User: The target is the biofilm development protein YmgB/AriR, or possibly one domain of it. Where does this 82-residue minibinder sit on it?

Target sequence: MGIPGQALQNTHETLSQIIGKGIMELHRQGVDIQLGNLLAYLTGEQEKESDEARRFFIDLAIGLLSI

Starting binder sequence: MSRREYTKKYIKKLALQFYKVERQKGEGKISQETINKFNEVLALMIKLQEPGLSEEERERIMEANEKAMDEVKKMLEEEEAQ

Expert: It lies across a mostly helical site, where target L8, L15, F56, L60 and L64 offer hydrophobic surface alongside the acidic E52 and D59. All structures and binding changes here are computed, not measured. Each candidate is compared with the parent sequence, meaning the best binder so far.

User: Binder R4, in helix 1, forms a salt bridge with target E52. Characterise the effect of R to N at position 4.

Expert: Predicted binding is essentially unaltered, so the parent sequence stays. The candidate cannot be placed reliably, but the result suggests that the salt bridge is dispensable.

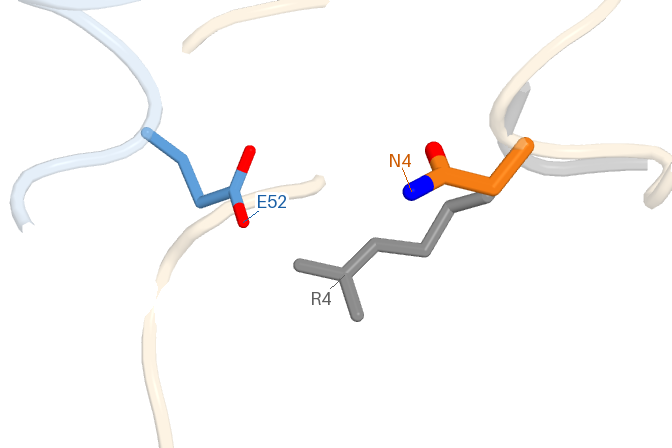
R to N at position 4 near target E52, with the old side chain gray, the new one orange and target residues blue. Only one of the repeated predictions is pictured each time, with dashes for its possible hydrogen bonds; the text counts only contacts that most of the models share.

User: Binder M45, in helix 2, rests against target F56. Is M to Y at position 45 favourable or unfavourable?

Expert: Neither; it looks neutral in the prediction, and methionine stays. Tyrosine still meets target F56, and binder K8 now touches that ring too, without an evident net gain.

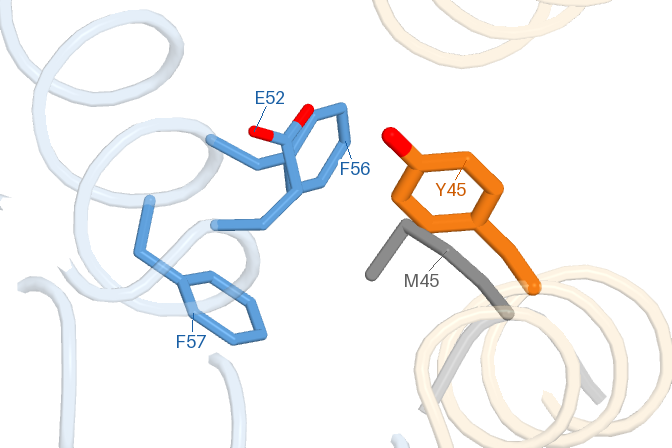
M to Y at position 45, with target E52, F56 and F57.

User: Binder L42, in helix 2, contacts target L8. How would you describe the impact of L to K at position 42?

Expert: Negative, most likely, so leucine stays. No dependable pose emerges. Burying a charged amine against a target leucine is probably costly.

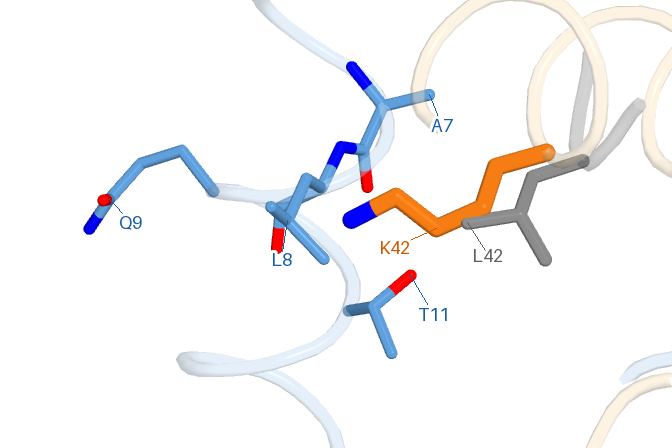
L to K at position 42, overlaid on the parent's pose, with target A7, L8, Q9 and T11.

User: Binder A43, in helix 2, only grazes target M1 and A7. Rate A to L at position 43.

Expert: Harmful, most likely, and it is dropped. The candidate's placement is uncertain, though a bulkier side chain may crowd the target's N-terminus.

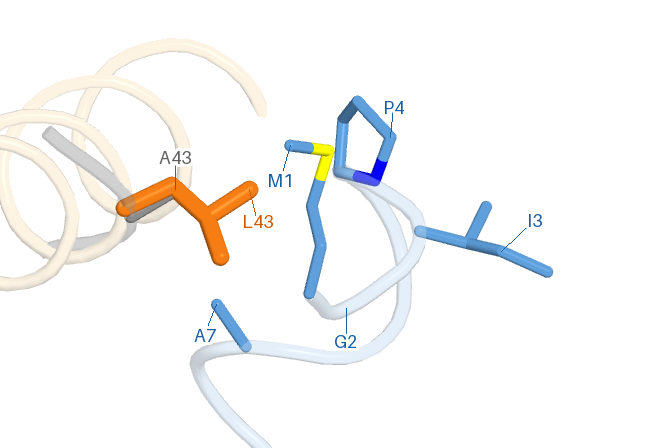
A to L at position 43, with target M1, G2, I3, P4 and A7.

User: Binder N39, in helix 2, hydrogen-bonds to the backbone of target P4 and L8 and nestles against P4, G5, A7 and L8. Characterise N to L at position 39.

Expert: Predicted binding suffers, so asparagine stays. The new contacts are unresolved, but leucine's similarly sized side chain cannot form hydrogen bonds, which may explain the loss.

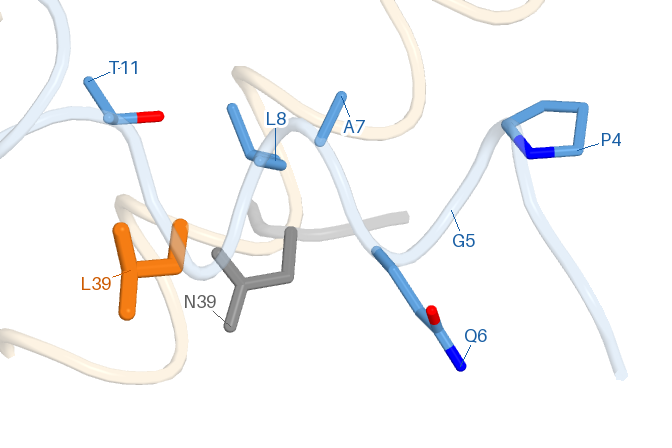
N to L at position 39, with target P4, G5, Q6, A7, L8 and T11.

User: Binder Y19, in helix 1, lies against target L15 and L64. State whether Y to H at position 19 is favourable or unfavourable.

Expert: Unfavourable, by prediction, and tyrosine is retained. There is no trustworthy pose, but a smaller, more polar ring plausibly covers those leucines less well.

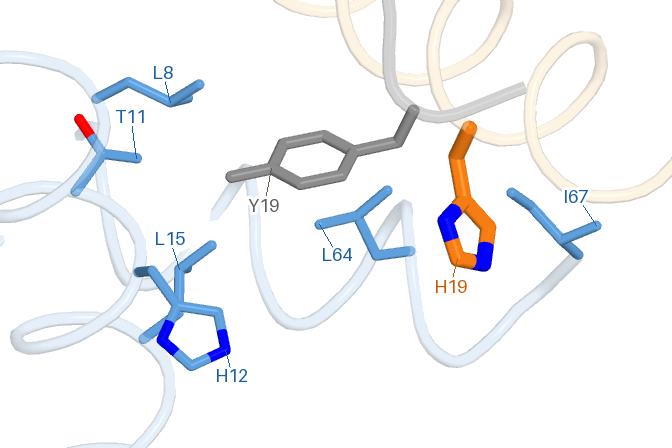
Y to H at position 19, with target L8, T11, H12, L15, L64 and I67.

User: Back to binder N39 and its hydrogen bonds to the target backbone. What is the impact of N to W at position 39?

Expert: Negative, most likely, so the parent sequence stands. The binding geometry is unclear. Tryptophan can donate a hydrogen bond, but is probably too bulky to do so where asparagine does.

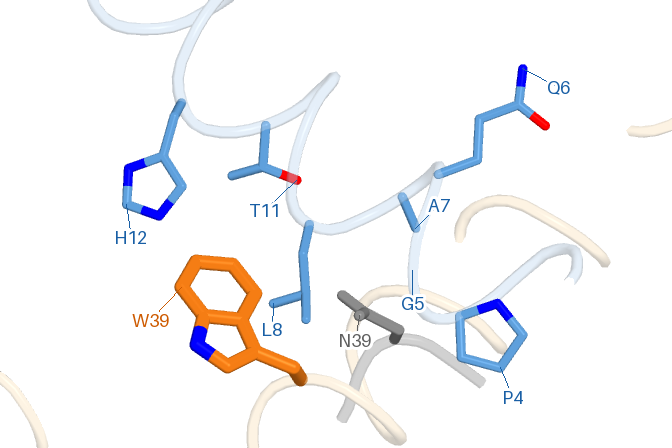
N to W at position 39, with target P4, G5, Q6, A7, L8, T11 and H12.

User: Binder F18, in helix 1, presses on target L8. Rate F to S at position 18.

Expert: Probably harmful, so phenylalanine stays. The candidate has no well-defined placement. Small, polar serine presumably leaves bare the hydrophobic surface that the ring covers.

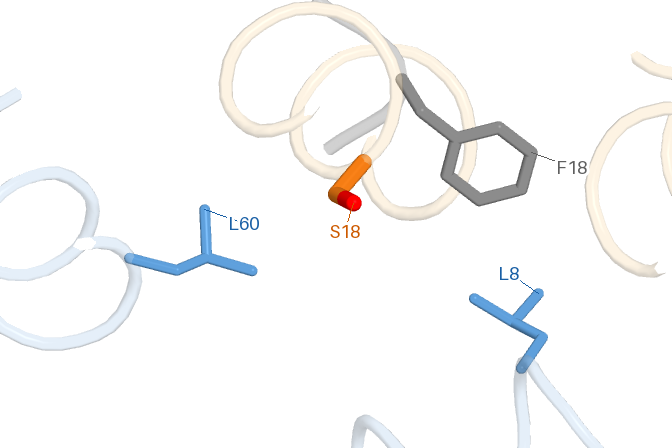
F to S at position 18, overlaid on the parent's pose, with target L8 and L60.

User: Binder R4 still pairs with target E52. Characterise the effect of R to P at position 4.

Expert: Modelled binding is about the same, and arginine remains. Proline makes no lasting target contact. As with asparagine, the salt bridge seems expendable, and proline may be tolerated because it falls so near the start of the helix.

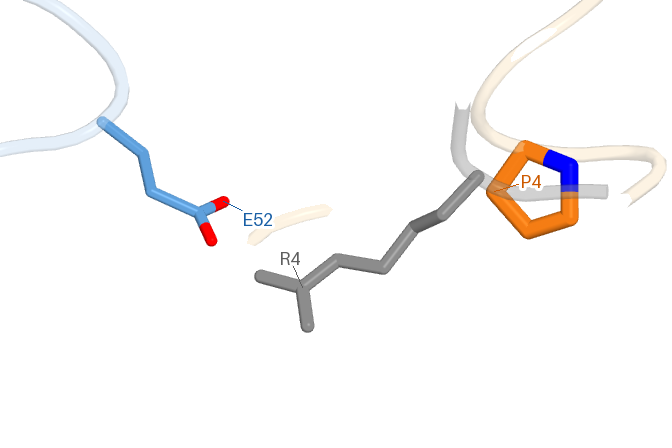
R to P at position 4, with target E52.

User: Binder M45 contacts target F56. Is M to F at position 45 favourable or unfavourable?

Expert: Favourable in the prediction, and this candidate becomes the parent sequence. F45 keeps the contact with target F56, while binder N39 loses touch with target A7. Ring against ring may pack better. Since tyrosine brings no gain, its hydroxyl may offset that advantage.

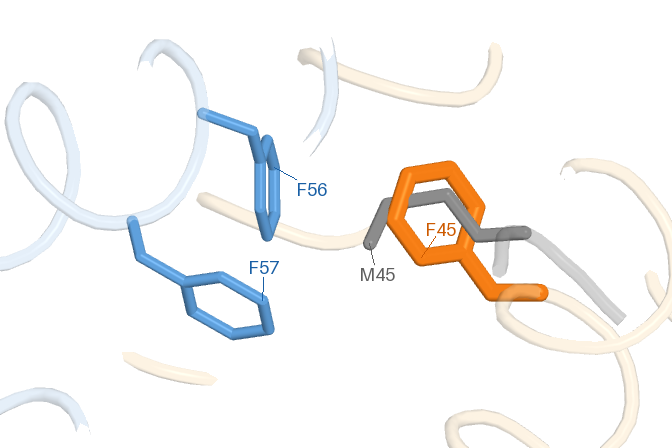
M to F at position 45, with target F56 and F57.

User: Binder N39 now touches target P4 and G5 and hydrogen-bonds to the L8 backbone. How would you describe N to Q at position 39?

Expert: Negative, most likely, so it is not kept. Glutamine touches target P4, G5 and L8, but its hydrogen bond goes to the G5 backbone instead. The same amide on a longer arm seems to fit less well, suggesting that reach matters alongside chemistry.

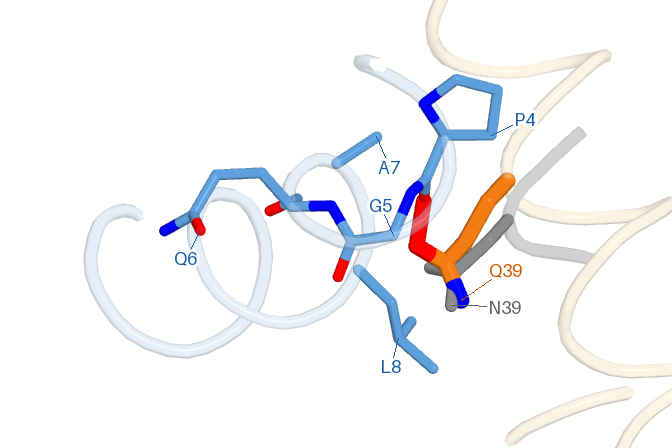
N to Q at position 39, with target P4, G5, Q6, A7 and L8.

User: With F45 in the binder, Y19 still covers target L15 and L64. Rate Y to H at position 19 in this background.

Expert: Very harmful, most likely, and tyrosine stays. Again the pose is unreliable, and poorer coverage of the leucines remains a plausible cause.

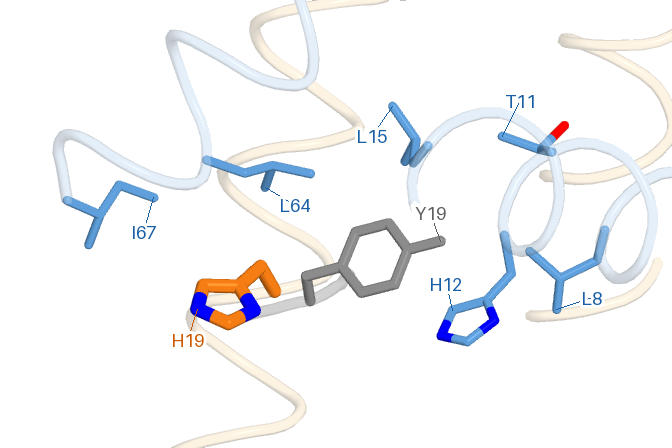
Y to H at position 19, with target L8, T11, H12, L15, L64 and I67.

User: Binder K12, in helix 1, leans on target D59 and forms a salt bridge with it. Characterise K to N at position 12.

Expert: Predicted binding suffers greatly, so lysine is retained. The new contacts cannot be assigned, but short, neutral asparagine cannot replace a charge pair that may help hold this pose.

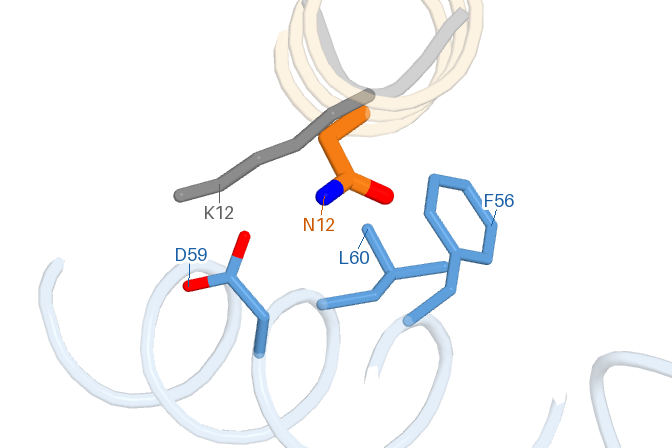
K to N at position 12, overlaid on the parent's pose, with target F56, D59 and L60.

User: Binder L42 now sits against target A7 and L8. Is L to G at position 42 favourable or unfavourable?

Expert: Unfavourable, as computed, and it is discarded. No clear pose results. Glycine removes the side chain and may loosen the helix. Together with the lysine result, this points to a need for hydrophobic bulk.

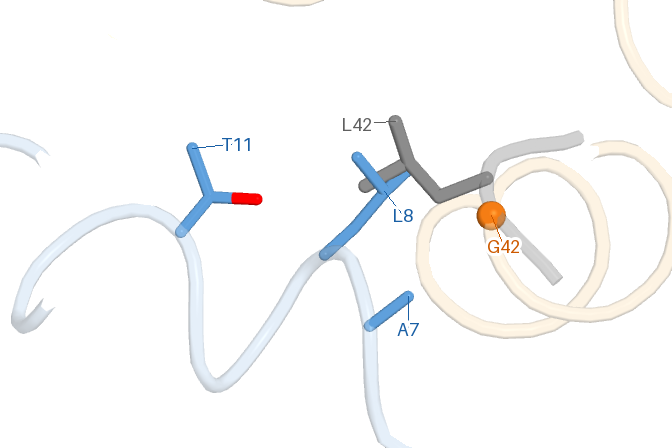
L to G at position 42, with target A7, L8 and T11.

User: Binder K73, in helix 3, has no consistent contact with the target. What is the impact of K to E at position 73?

Expert: Positive, most likely, and E73 joins F45 in the parent sequence. Glutamate makes no persistent target contact either, so the contacts do not explain the gain.

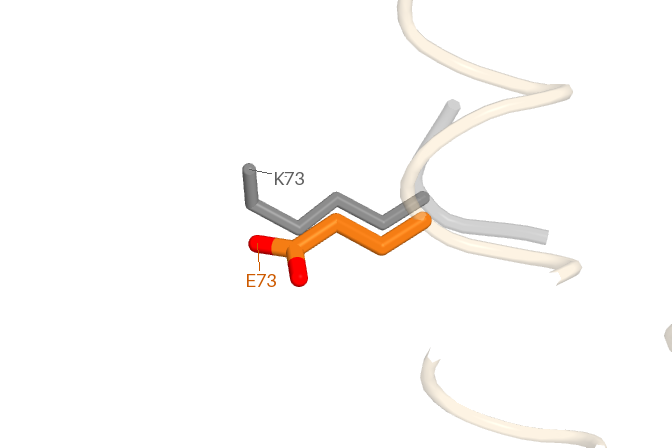
K to E at position 73, with no target residue close enough to draw.

User: In this parent, binder N39 touches target P4, G5 and L8, with a hydrogen bond to the L8 backbone. Rate N to L at position 39 here.

Expert: Very harmful, most likely, so asparagine stays. The candidate again lacks a credible placement, and losing the bond to the backbone is the suspected reason.

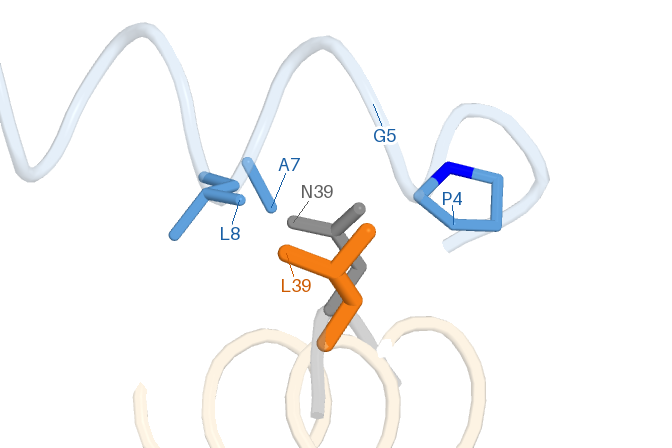
N to L at position 39, with target P4, G5, A7 and L8.

User: Binder F45 meets target F56. Characterise the reversion, F to M at position 45.

Expert: Binding is expected to suffer, and phenylalanine is kept. Methionine still reaches target F56, which suggests that a rigid nonpolar ring makes more of this contact than a flexible chain does.

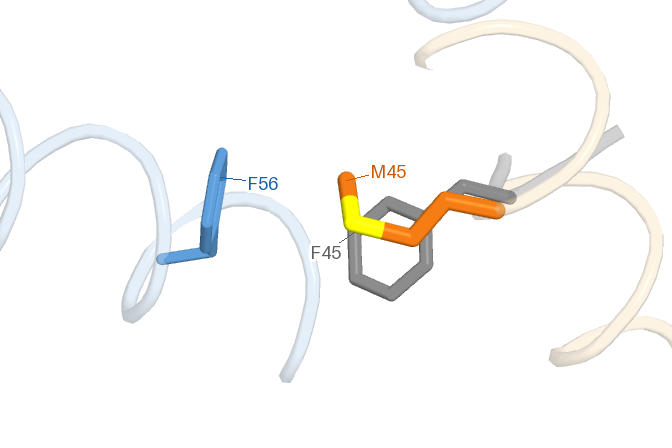
F to M at position 45, with target F56.

User: Binder A15, in helix 1, touches target L60. State whether A to S at position 15 is favourable or unfavourable.

Expert: Strongly favourable in the prediction, and the mutation is carried forward. The binder shifts, bringing S15 against target G63 and L64. Binder R3 now touches target E52, and binder R4 lies against target R55 despite their like charges. Binder K8 loses a salt bridge with target E52, and binder K12 loses both its packing and its salt bridge with target D59.

No hydrogen bond from serine to the target is evident, so the gain may come from the rearranged interface as a whole. The contacts do not show why serine prompts the shift.

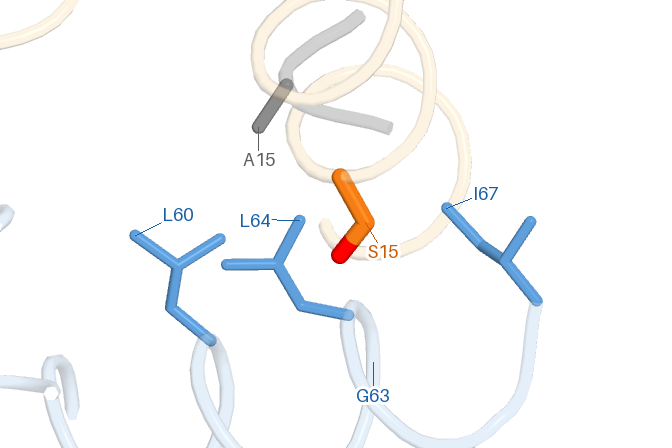
A to S at position 15, with the old binder overlaid on the new pose beside target L60, G63, L64 and I67.

User: Which design is best overall?

Expert: The one combining A to S at position 15, M to F at position 45 and K to E at position 73. It is predicted to bind far better than the starting binder, and its interface is modelled with confidence.

Final binder sequence: MSRREYTKKYIKKLSLQFYKVERQKGEGKISQETINKFNEVLALFIKLQEPGLSEEERERIMEANEKAMDEVEKMLEEEEAQ

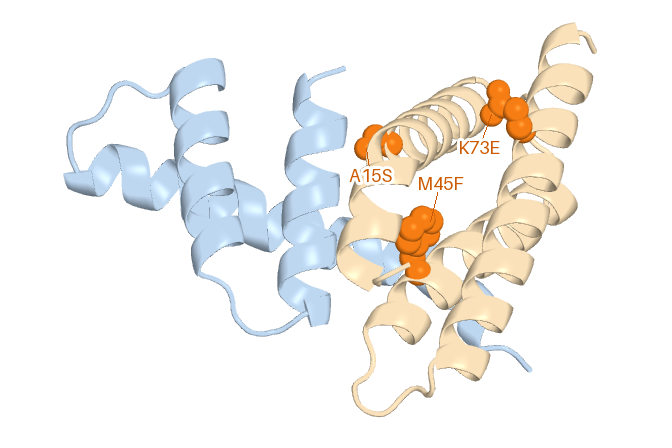
The whole final complex, with the target pale blue, the binder pale orange and side chains that differ from the start as orange spheres.

User: What does this target want from a binder?

Expert: The predictions favour a largely hydrophobic face with a precisely placed polar anchor. On helix 2, that anchor is binder N39, bonded to the backbone of target L8. Around it, binder F38 and L42 cover target L8, with L42 also reaching A7 and T11. Further along, binder F45 supplies a nonpolar ring for target F56, binder I46 meets target F57, and binder Q49 meets target E52, A53 and F56.

On helix 1, they favour serine over alanine at position 15, beside target G63 and L64, and large aromatics at 18 and 19, although those rings are tested only before the shift. In the final pose, binder F18 spans target L8, T11, H12, L15, L60 and L64, binder L16 and Y19 meet target I67, and binder I11 and L14 cover target L60. The roles of binder positions 11, 14, 16, 38, 46 and 49 rest on modelled contacts alone.

Charge effects depend on context. Binder R4 looks replaceable in the starting pose, K12 matters before the shift yet loses its salt bridge afterwards, and E73 is favoured without steady contact. The predictions argue against leucine, tryptophan or even glutamine at binder position 39, lysine or glycine at 42, serine at 18, histidine at 19, leucine at 43 and, at least in the earlier pose, asparagine at 12.